# Antibody Fv design against a bacterial IS200/IS605 family transposase

Target transposase (residues written without a prefix): MPFVKVWIHFVWSTKNRAPYLTDEIRPQVFQHIRENAQEKGIYLDFINGHTDHVHCLISLGTDQTIEKIMQLLKGESSFWINKQRLCPTKFGWQEEYFAVSVSEANVASVRRYIANQEEHHRTKSFEDEFAGFMQRAGFQQFKDGEN

Starting Fv (heavy chain H: and light chain L:, each numbered sequentially): VH: QVQLPESGPRLVKPSETLSLTCSVSGESINNDDDWWTWIRQHPGKGLEWIGNIDDDGLTSYSPSLKTRLTISIDTSKNQFYLRLNSATAADTAVYYCARVRLEYDRPEKEPIRRAVWGQGTTVTVSS VL: DIVMTQSPLSLPVTPGEPASISCRSSQSVSPNNINTILDWYLQKPGQSPQLLIYLISNRASGVPDRFSGSGSGTYFTLKISRVEAEDVGVYYCMQFYRGITTFGQGTKVEIK

Predicted complex (target, then binder):
């Protein structure tokens, strides 16, 4: 039996970063995602976010993939949001997402970061936050060739 | 230009099912942006929302009509439908279909609300 | 259930004069809540309804600047600064909340 511990920090946004996750509906949406994760055997340690984005800290199972977890959480939640008519138009997530591993030493620090999303976004946009994630994780958009 | 002609029988007998079709042209109904909506207007009265459907078949219904109401969609025919069971004279109205959306282009831009209505079709329920 | 109450229900006007229509909702609408909608529609004689004002105060495309909307909470107003003959018809306020759309009773505007 393998001894495996893999923590992933996931981040994704609403389509076009539309601020549909208002204070009124955000707790319901996050609670639904947590319940769905539990039903599907996805170990969701923490979920939080703001009006236009979501953070999840997930312990990855040995038979789970990053892509499948995102499909199961994003796909089902957008369907549910639309079924409940929580938004005045059809809701969708942005297709792209961010996912990086988290060392065991950093799990508590990441959890605290996710827990404090409302405070972080009083003065900082998701765009600024996401740019910081890309830089710290070493992701770089390559430029078109030698242009 | 999106157009939403309504069609179906103009005369329906009491207790029978009122059935209407909205045929969408100028845009695909199989998109993830829109709610496809039915509204009616009784003679000399105001507008009454009936319900809507999205491209995945998810519906929202007026509470007063919910028990008799079915809205369905066929994306391959670019059509959506209204069925209202057990019709009575109180269902006599002009029936409209509409496309309703809220566009949000960027976080720095104001959202834009759009609605496009069909011409309406009169349905009379009488013996 | 949400109730939308318009006043007056009938509004005879003289061309060139201002007009004002009120709409009261049993469900509060916040300007900062994108998920709660308050719109105004105009149905001219013999025509389908057309969107006039959306999200309380925004004019729809092609709507003249003599039309304005305002309000907050449960009370909303549509104003026409100088009524023209083409403005006759029935005006409806409309609220969307949690999947349900509700229209007011309508205000019939006609030339006197």
């Amino acid at each position: 039996m393998p001894f495996v511990k893999v923590w992933i920090h996931f981040v994704w946004s609403t389509k076009n970063r539309a601020p549909y996750l208002t204070d009124e509906i955000r707790p319901q949406v996050f609670q639904h995602i947590r319940e769905n994760a539990q039903e599907k055997g996805i170990y969701l340690d923490f979920i939080n976010g703001h009006t236009d984005h979501v953070h999840c800290l997930i312990s990855l199972g040995t038979d789970q993939t990053i892509e499948k977890i995102m499909q199961l959480l994003k796909g089902e939640s957008s369907f549910w949001i639309n079924k409940q008519r929580l938004c005045p138009t059809k809701f969708g997530w942005q297709e792209e997402y961010f996912a990086v591993s988290v060392s065991e030493a950093n799990v508590a620090s990441v959890r605290r970061y996710i827990a404090n999303q409302e405070e972080h976004h009083r003065t900082k946009s998701f765009e600024d936050e996401f740019a910081g994630f890309m830089q710290r994780a070493g992701f770089q958009q390559f430029k078109d060739g030698e242009n | 230009q999106v157009q939403l002609p309504e069609s179906g029988p103009r005369l329906v007998k009491p207790s029978e099912t009122l059935s209407l079709t909205c045929s969408v042209s100028g845009e695909s109904i199989n998109n993830d942006d829109d709610w496809w909506t039915w509204i009616r207007q009784h003679p000399g009265k105001g507008l009454e929302w009936i319900g809507n459907i999205d491209d995945d078949g998810l519906t929202s219904y007026s509470p007063s009509l919910k028990t008799r109401l079915t809205i369905s969609i066929d994306t391959s025919k670019n059509q959506f439908y209204l069925r209202l069971n057990s019709a009575t004279a109180a269902d006599t109205a002009v029936y409209y279909c509409a496309r309703v959306r809220l566009e949000y282009d960027r976080p720095e831009k104001e959202p834009i609300r759009r609605a496009v209505w069909g011409q309406g079709t009169t349905v009379t329920v009488s013996s | 259930d949400i109730v939308m109450t318009q006043s007056p229900l009938s509004l005879p006007v003289t061309p060139g004069e201002p007009a004002s229509i009120s709409c009261r909702s049993s469900q509060s609408v916040s300007p900062n809540n994108i998920n709660t909608i308050l719109d105004w529609y105009l149905q001219k004689p013999g025509q389908s309804p057309q969107l006039l004002i959306y999200l309380i105060s925004n004019r729809a495309s092609g709507v003249p600047d003599r039309f304005s909307g305002s309000g907050s909470g449960t009370y909303f107003t549509l104003k026409i600064s100088r009524v023209e003959a083409e403005d006759v018809g029935v005006y409806y306020c409309m609220q969307f909340y949690r999947g349900i759309t509700t229209f007011g009773q309508g205000t019939k505007v006609e030339i006197k």

All structures and binding effects described here were computed, not measured.

## 1. L:N35R

L:N35R was predicted to harm binding. In CDR-L1, the asparagine had hydrogen-bonded to T22 and the Y20 backbone while resting against C87 and P88. Arginine found no lasting contact, and nearby L:N33 lost its hydrogen bond to E24. The site probably suited a compact amide better than a long, charged side chain. The starting design remained the incumbent.

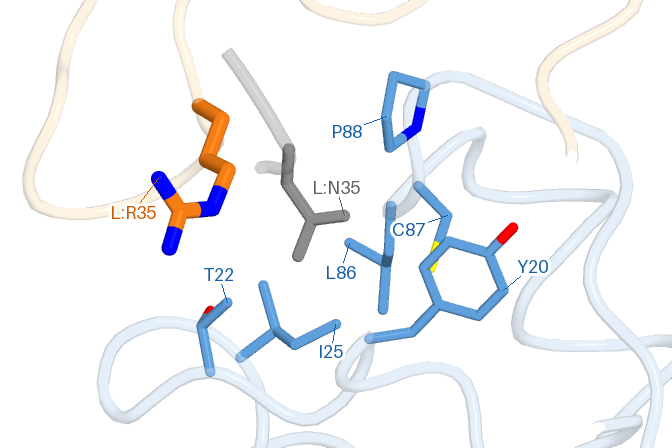
L:N35R with the old side chain in gray, the new one in orange, and target residues including Y20, T22, C87 and P88 in blue. Throughout, dashed lines are the polar contacts of just the one model drawn; the discussion ignores those that don't recur across predictions.

## 2. H:D54N+L:R98K

H:D54N+L:R98K probably left the Fv binding far less tightly. H:D54 in CDR-H2 had formed a salt bridge with K90, and L:R98 in CDR-L3 another with E24. One mutation removed a charge and the other shortened a basic side chain, so both pairings may have suffered. The candidate could not be placed reliably on the target, and neither mutation could be blamed individually.

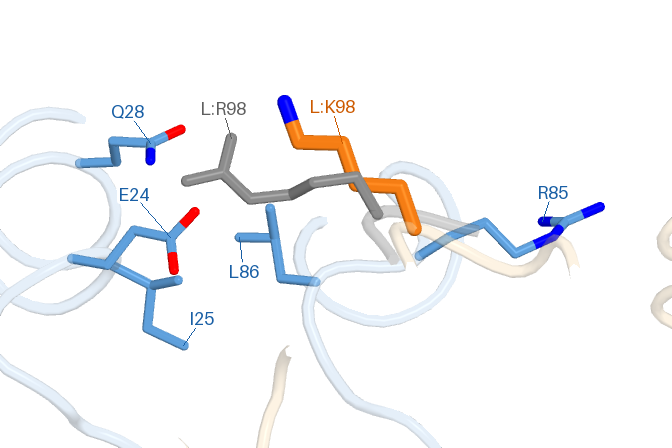
L:R98K with target residues E24, I25, Q28, R85 and L86.

## 3. H:W35D

With H:W35D in place, the Fv was modelled as binding more loosely. The CDR-H1 tryptophan had lain against R85, P88 and T89, whereas aspartate engaged nothing consistently. The pose shifted, H:D33 lost its backbone hydrogen bond to T89, and R85 traded H:N52 for H:S60 as a hydrogen-bond partner. A carboxylate may have been unwelcome beside nonpolar P88, in a loop that was already acidic.

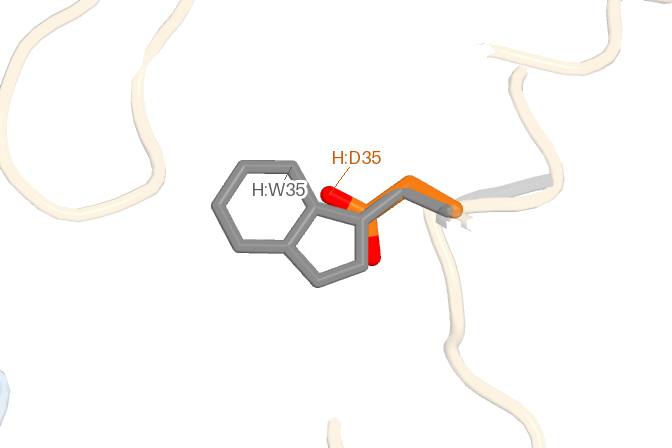
H:W35D with the old binder overlaid on the new pose and no target residue near enough to draw.

## 4. H:E108Y+H:P111M

After H:E108Y+H:P111M, both in CDR-H3, tighter binding was predicted. H:E108 had sat close to the like-charged E127, and tyrosine removed that pairing without settling on the target itself. H:P111 had lacked a stable contact, but the longer, flexible methionine reached the rings of P19 and Y20. Elsewhere, H:R106 met N16, while L:N35 let go of C87, P88 and the Y20 backbone.

Relief of repulsion and added hydrophobic contact were both plausible causes, but neither mutation was tested alone. The pair was carried forward as the new incumbent.

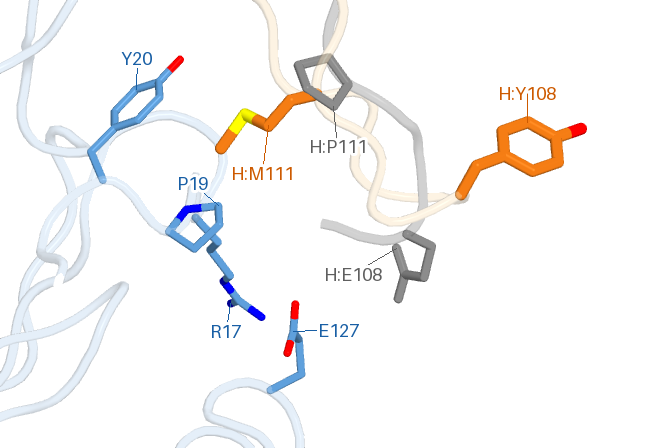
H:E108Y+H:P111M with target residues R17, P19, Y20 and E127.

## 5. H:W35D

As a result of H:W35D, now made on the new incumbent, computed affinity fell sharply. Here the tryptophan had touched K90 as well as R85, P88 and T89. The candidate yielded no dependable pose, so its contacts could not be read. Having R85 and K90 nearby was apparently not enough to make this a site for an acid.

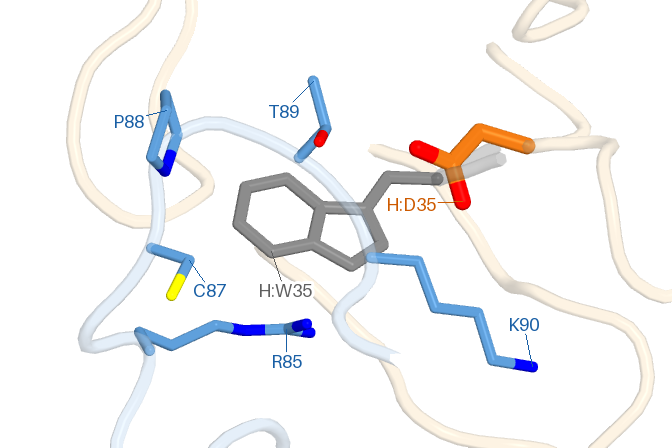
H:W35D with target residues R85, C87, P88, T89 and K90.

## 6. L:N35T

The L:N35T mutant was expected to bind less avidly than the incumbent. Asparagine had hydrogen-bonded to T22 and the L86 backbone and had leaned on I25. Threonine only grazed P88, and the hydrogen bond between L:N33 and E24 also went. Although small and polar, threonine probably lacked the reach and the amide geometry needed to link these two stretches of the target.

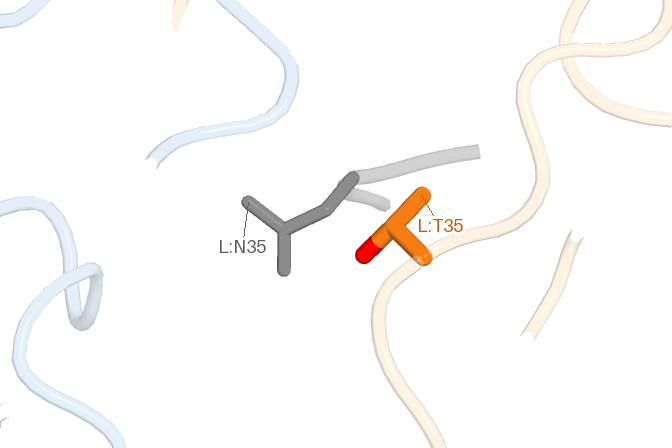
L:N35T with the old binder superimposed on the new pose and no target residue within drawing range.

## 7. L:F96L

For predicted binding, L:F96L was beneficial. The CDR-L3 phenylalanine had contacted C87 and P88, and leucine kept only P88. In CDR-L1, L:I34 gained contact with T22 and L:N35 with E24, while L:N33 disengaged from E24. A smaller hydrophobic side chain may have let the light chain settle more comfortably, though the contacts alone did not clearly explain the gain. This candidate became the incumbent.

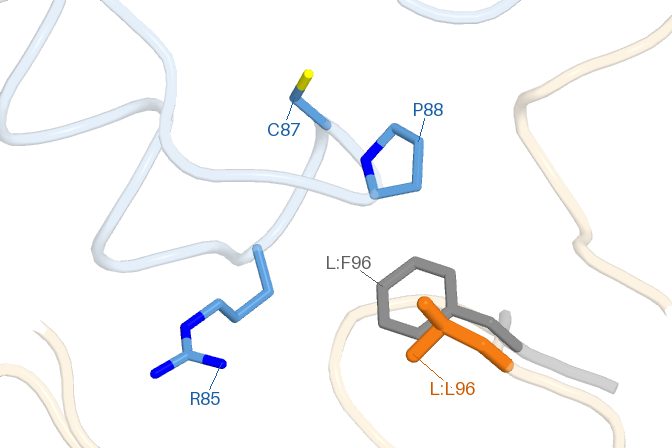
L:F96L with target residues R85, C87 and P88.

## 8. L:I34P

L:I34P was predicted to leave the Fv holding the target less tightly. Isoleucine had spanned Y20, T22 and P88, but proline reached only T22. Next door, L:N35 lost both its hydrogen bond and its packing with T22. Proline restricts the backbone and offers less nonpolar surface, so it may have disturbed CDR-L1 as well as covering less of the target.

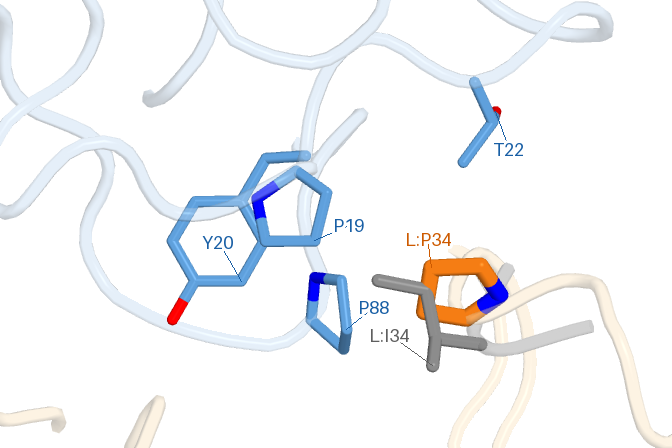
L:I34P with target residues P19, Y20, T22 and P88.

## 9. H:R113K

Once H:R113K was introduced, modelled binding became much looser. This CDR-H3 arginine had only brushed P88, and lysine had no persistent contact. Elsewhere, H:W35 exchanged its packing against P88 and T89 for a hydrogen bond to the P88 backbone, and H:L58 left F79. The faint direct contact did not account for so large an effect. Since the charge was conserved, the guanidinium group may have helped organize the binder's own loops.

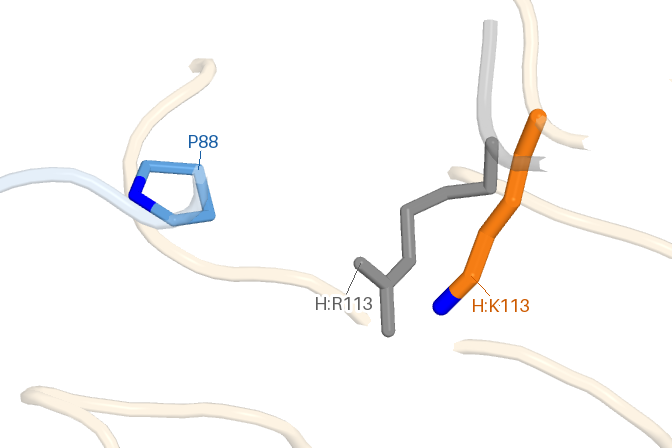
H:R113K with target residue P88.

## 10. H:Y104L+L:N35K

After H:Y104L+L:N35K, the Fv was expected to bind far more loosely. H:Y104 in CDR-H3 had lain along R17, A18 and P19, with a backbone hydrogen bond to N16. L:N35 had hydrogen-bonded to T22 and touched E24. No trustworthy complex emerged for the candidate. Lysine may have fitted L:35 as poorly as arginine had, and leucine lacked tyrosine's broad ring, but the two effects could not be separated.

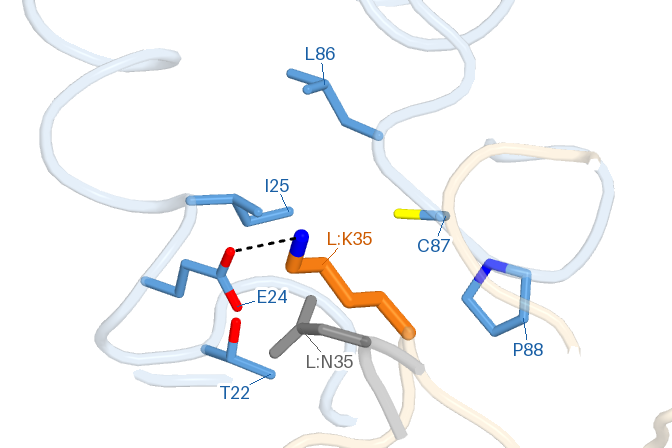
L:N35K with target residues including T22, E24, I25 and P88.

## 11. H:D55E

H:D55E resulted in lower predicted affinity. Glutamate preserved this CDR-H2 position's salt bridge with K90, but neighboring H:D56 lost its own. The backbone hydrogen bond from H:L58 to R85 and the contact between H:W35 and P88 also disappeared. The extra methylene probably upset the spacing that let several acids share one lysine.

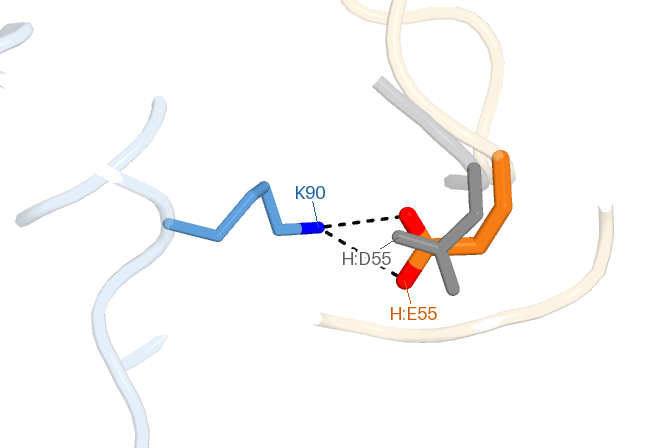
H:D55E with target residue K90.

## 12. H:Y104E

The H:Y104E mutant was computed to bind less avidly than the incumbent. Glutamate hydrogen-bonded to Y20 and rested against it, but gave up tyrosine's contacts from N16 through P19. H:D32 also switched its salt bridge from K15 to K90. The new polar contact seemingly did not make up for an aromatic ring laid along the target loop.

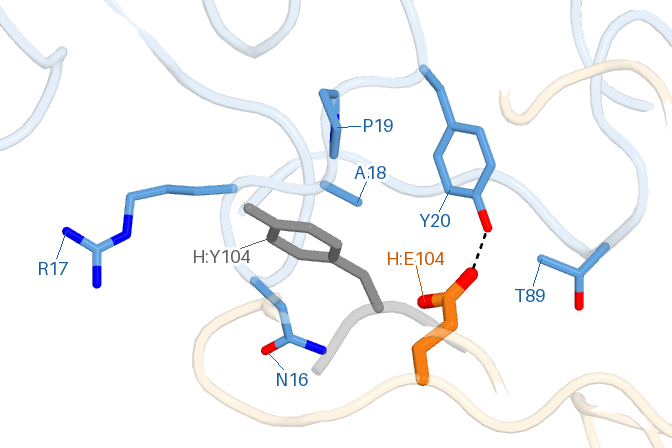
H:Y104E with target residues N16 through Y20 and T89.

## 13. L:I34Y+L:G99D

For modelled binding, L:I34Y+L:G99D was very harmful. Where isoleucine had sat against Y20, T22 and P88, tyrosine merely skimmed P19, T22 and P88. In CDR-L3, aspartate made fuller contact with R85 than glycine had, though without a salt bridge. Hydrogen bonds from L:N35 to T22 and from the H:L58 backbone to R85 were lost. Added bulk at either position could have pushed those partners apart.

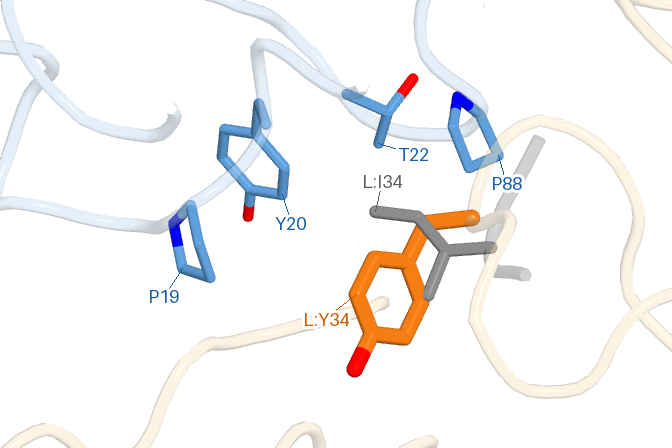
L:I34Y with target residues P19, Y20, T22 and P88.

## 14. H:W35T

H:W35T was predicted to leave the Fv binding more tightly. Tryptophan had pressed against R85, P88 and T89, whereas threonine made only glancing contact with the latter two. The acids around K90 rearranged: H:D32 gained a salt bridge, H:D56 gained packing, and H:D54 lost both. H:N52 also lost its hydrogen bond to R85.

A small, neutral side chain may have given K90 room to approach H:D32. This suggested that aspartate's trouble at H:35 had come from its charge more than from the missing ring. The mutation was kept.

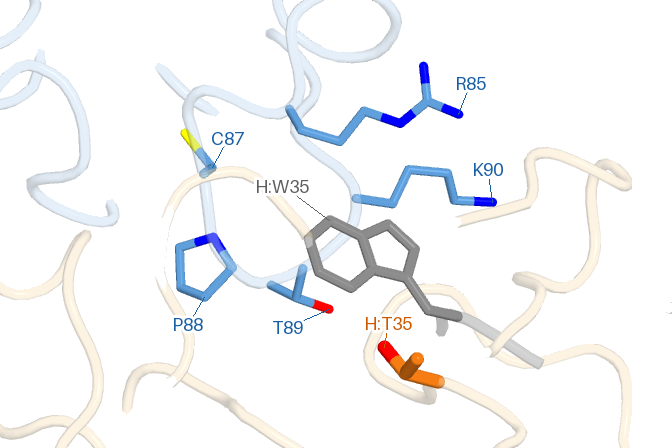
H:W35T with target residues R85, C87, P88, T89 and K90.

## Resulting design

The best design was candidate 14, which carried H:W35T+H:E108Y+H:P111M+L:F96L. It was predicted to bind far better than the starting Fv, and its interface was modelled with confidence.

Sequence: VH: QVQLPESGPRLVKPSETLSLTCSVSGESINNDDDTWTWIRQHPGKGLEWIGNIDDDGLTSYSPSLKTRLTISIDTSKNQFYLRLNSATAADTAVYYCARVRLEYDRPYKEMIRRAVWGQGTTVTVSS VL: DIVMTQSPLSLPVTPGEPASISCRSSQSVSPNNINTILDWYLQKPGQSPQLLIYLISNRASGVPDRFSGSGSGTYFTLKISRVEAEDVGVYYCMQLYRGITTFGQGTKVEIK

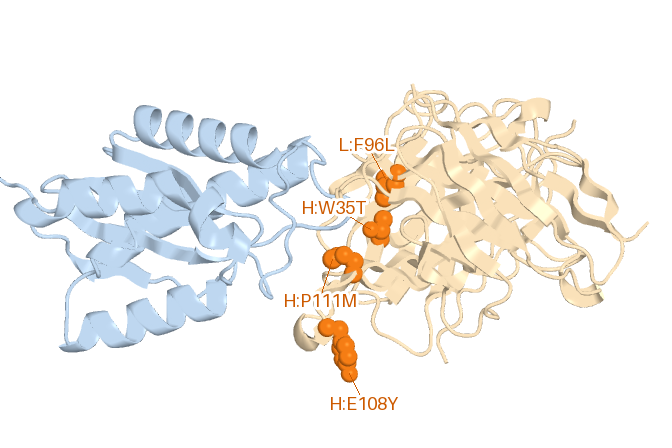
The whole final complex, with the target in pale blue, the binder in pale orange and side chains that differ from the start as orange spheres.

## What the predictions favored

The favored interface gripped two target stretches, K15 to E24 and N82 to K90. Along the first, the predictions preferred aromatic H:Y104 against R17 to P19, aliphatic L:I34 by P19 and Y20, and the amide of L:N35 bonded to T22, while L:R98 supplied a positive partner for E24. Hydrophobic H:M111 on Y20 and an uncharged residue at H:108 were favored as a pair.

Along the second, the short acids H:D32, H:D55 and H:D56 surrounded K90, and aliphatic H:L102, L:I37 and L:L96 covered P88. Larger residues were not always preferred here: leucine at L:96 and threonine at H:35 each improved predicted binding despite touching less of the target.

The predictions argued against acids at H:35 or H:104, proline at L:34, and arginine or threonine at L:35. Even mutations that conserved charge, H:D55E and H:R113K, were best avoided.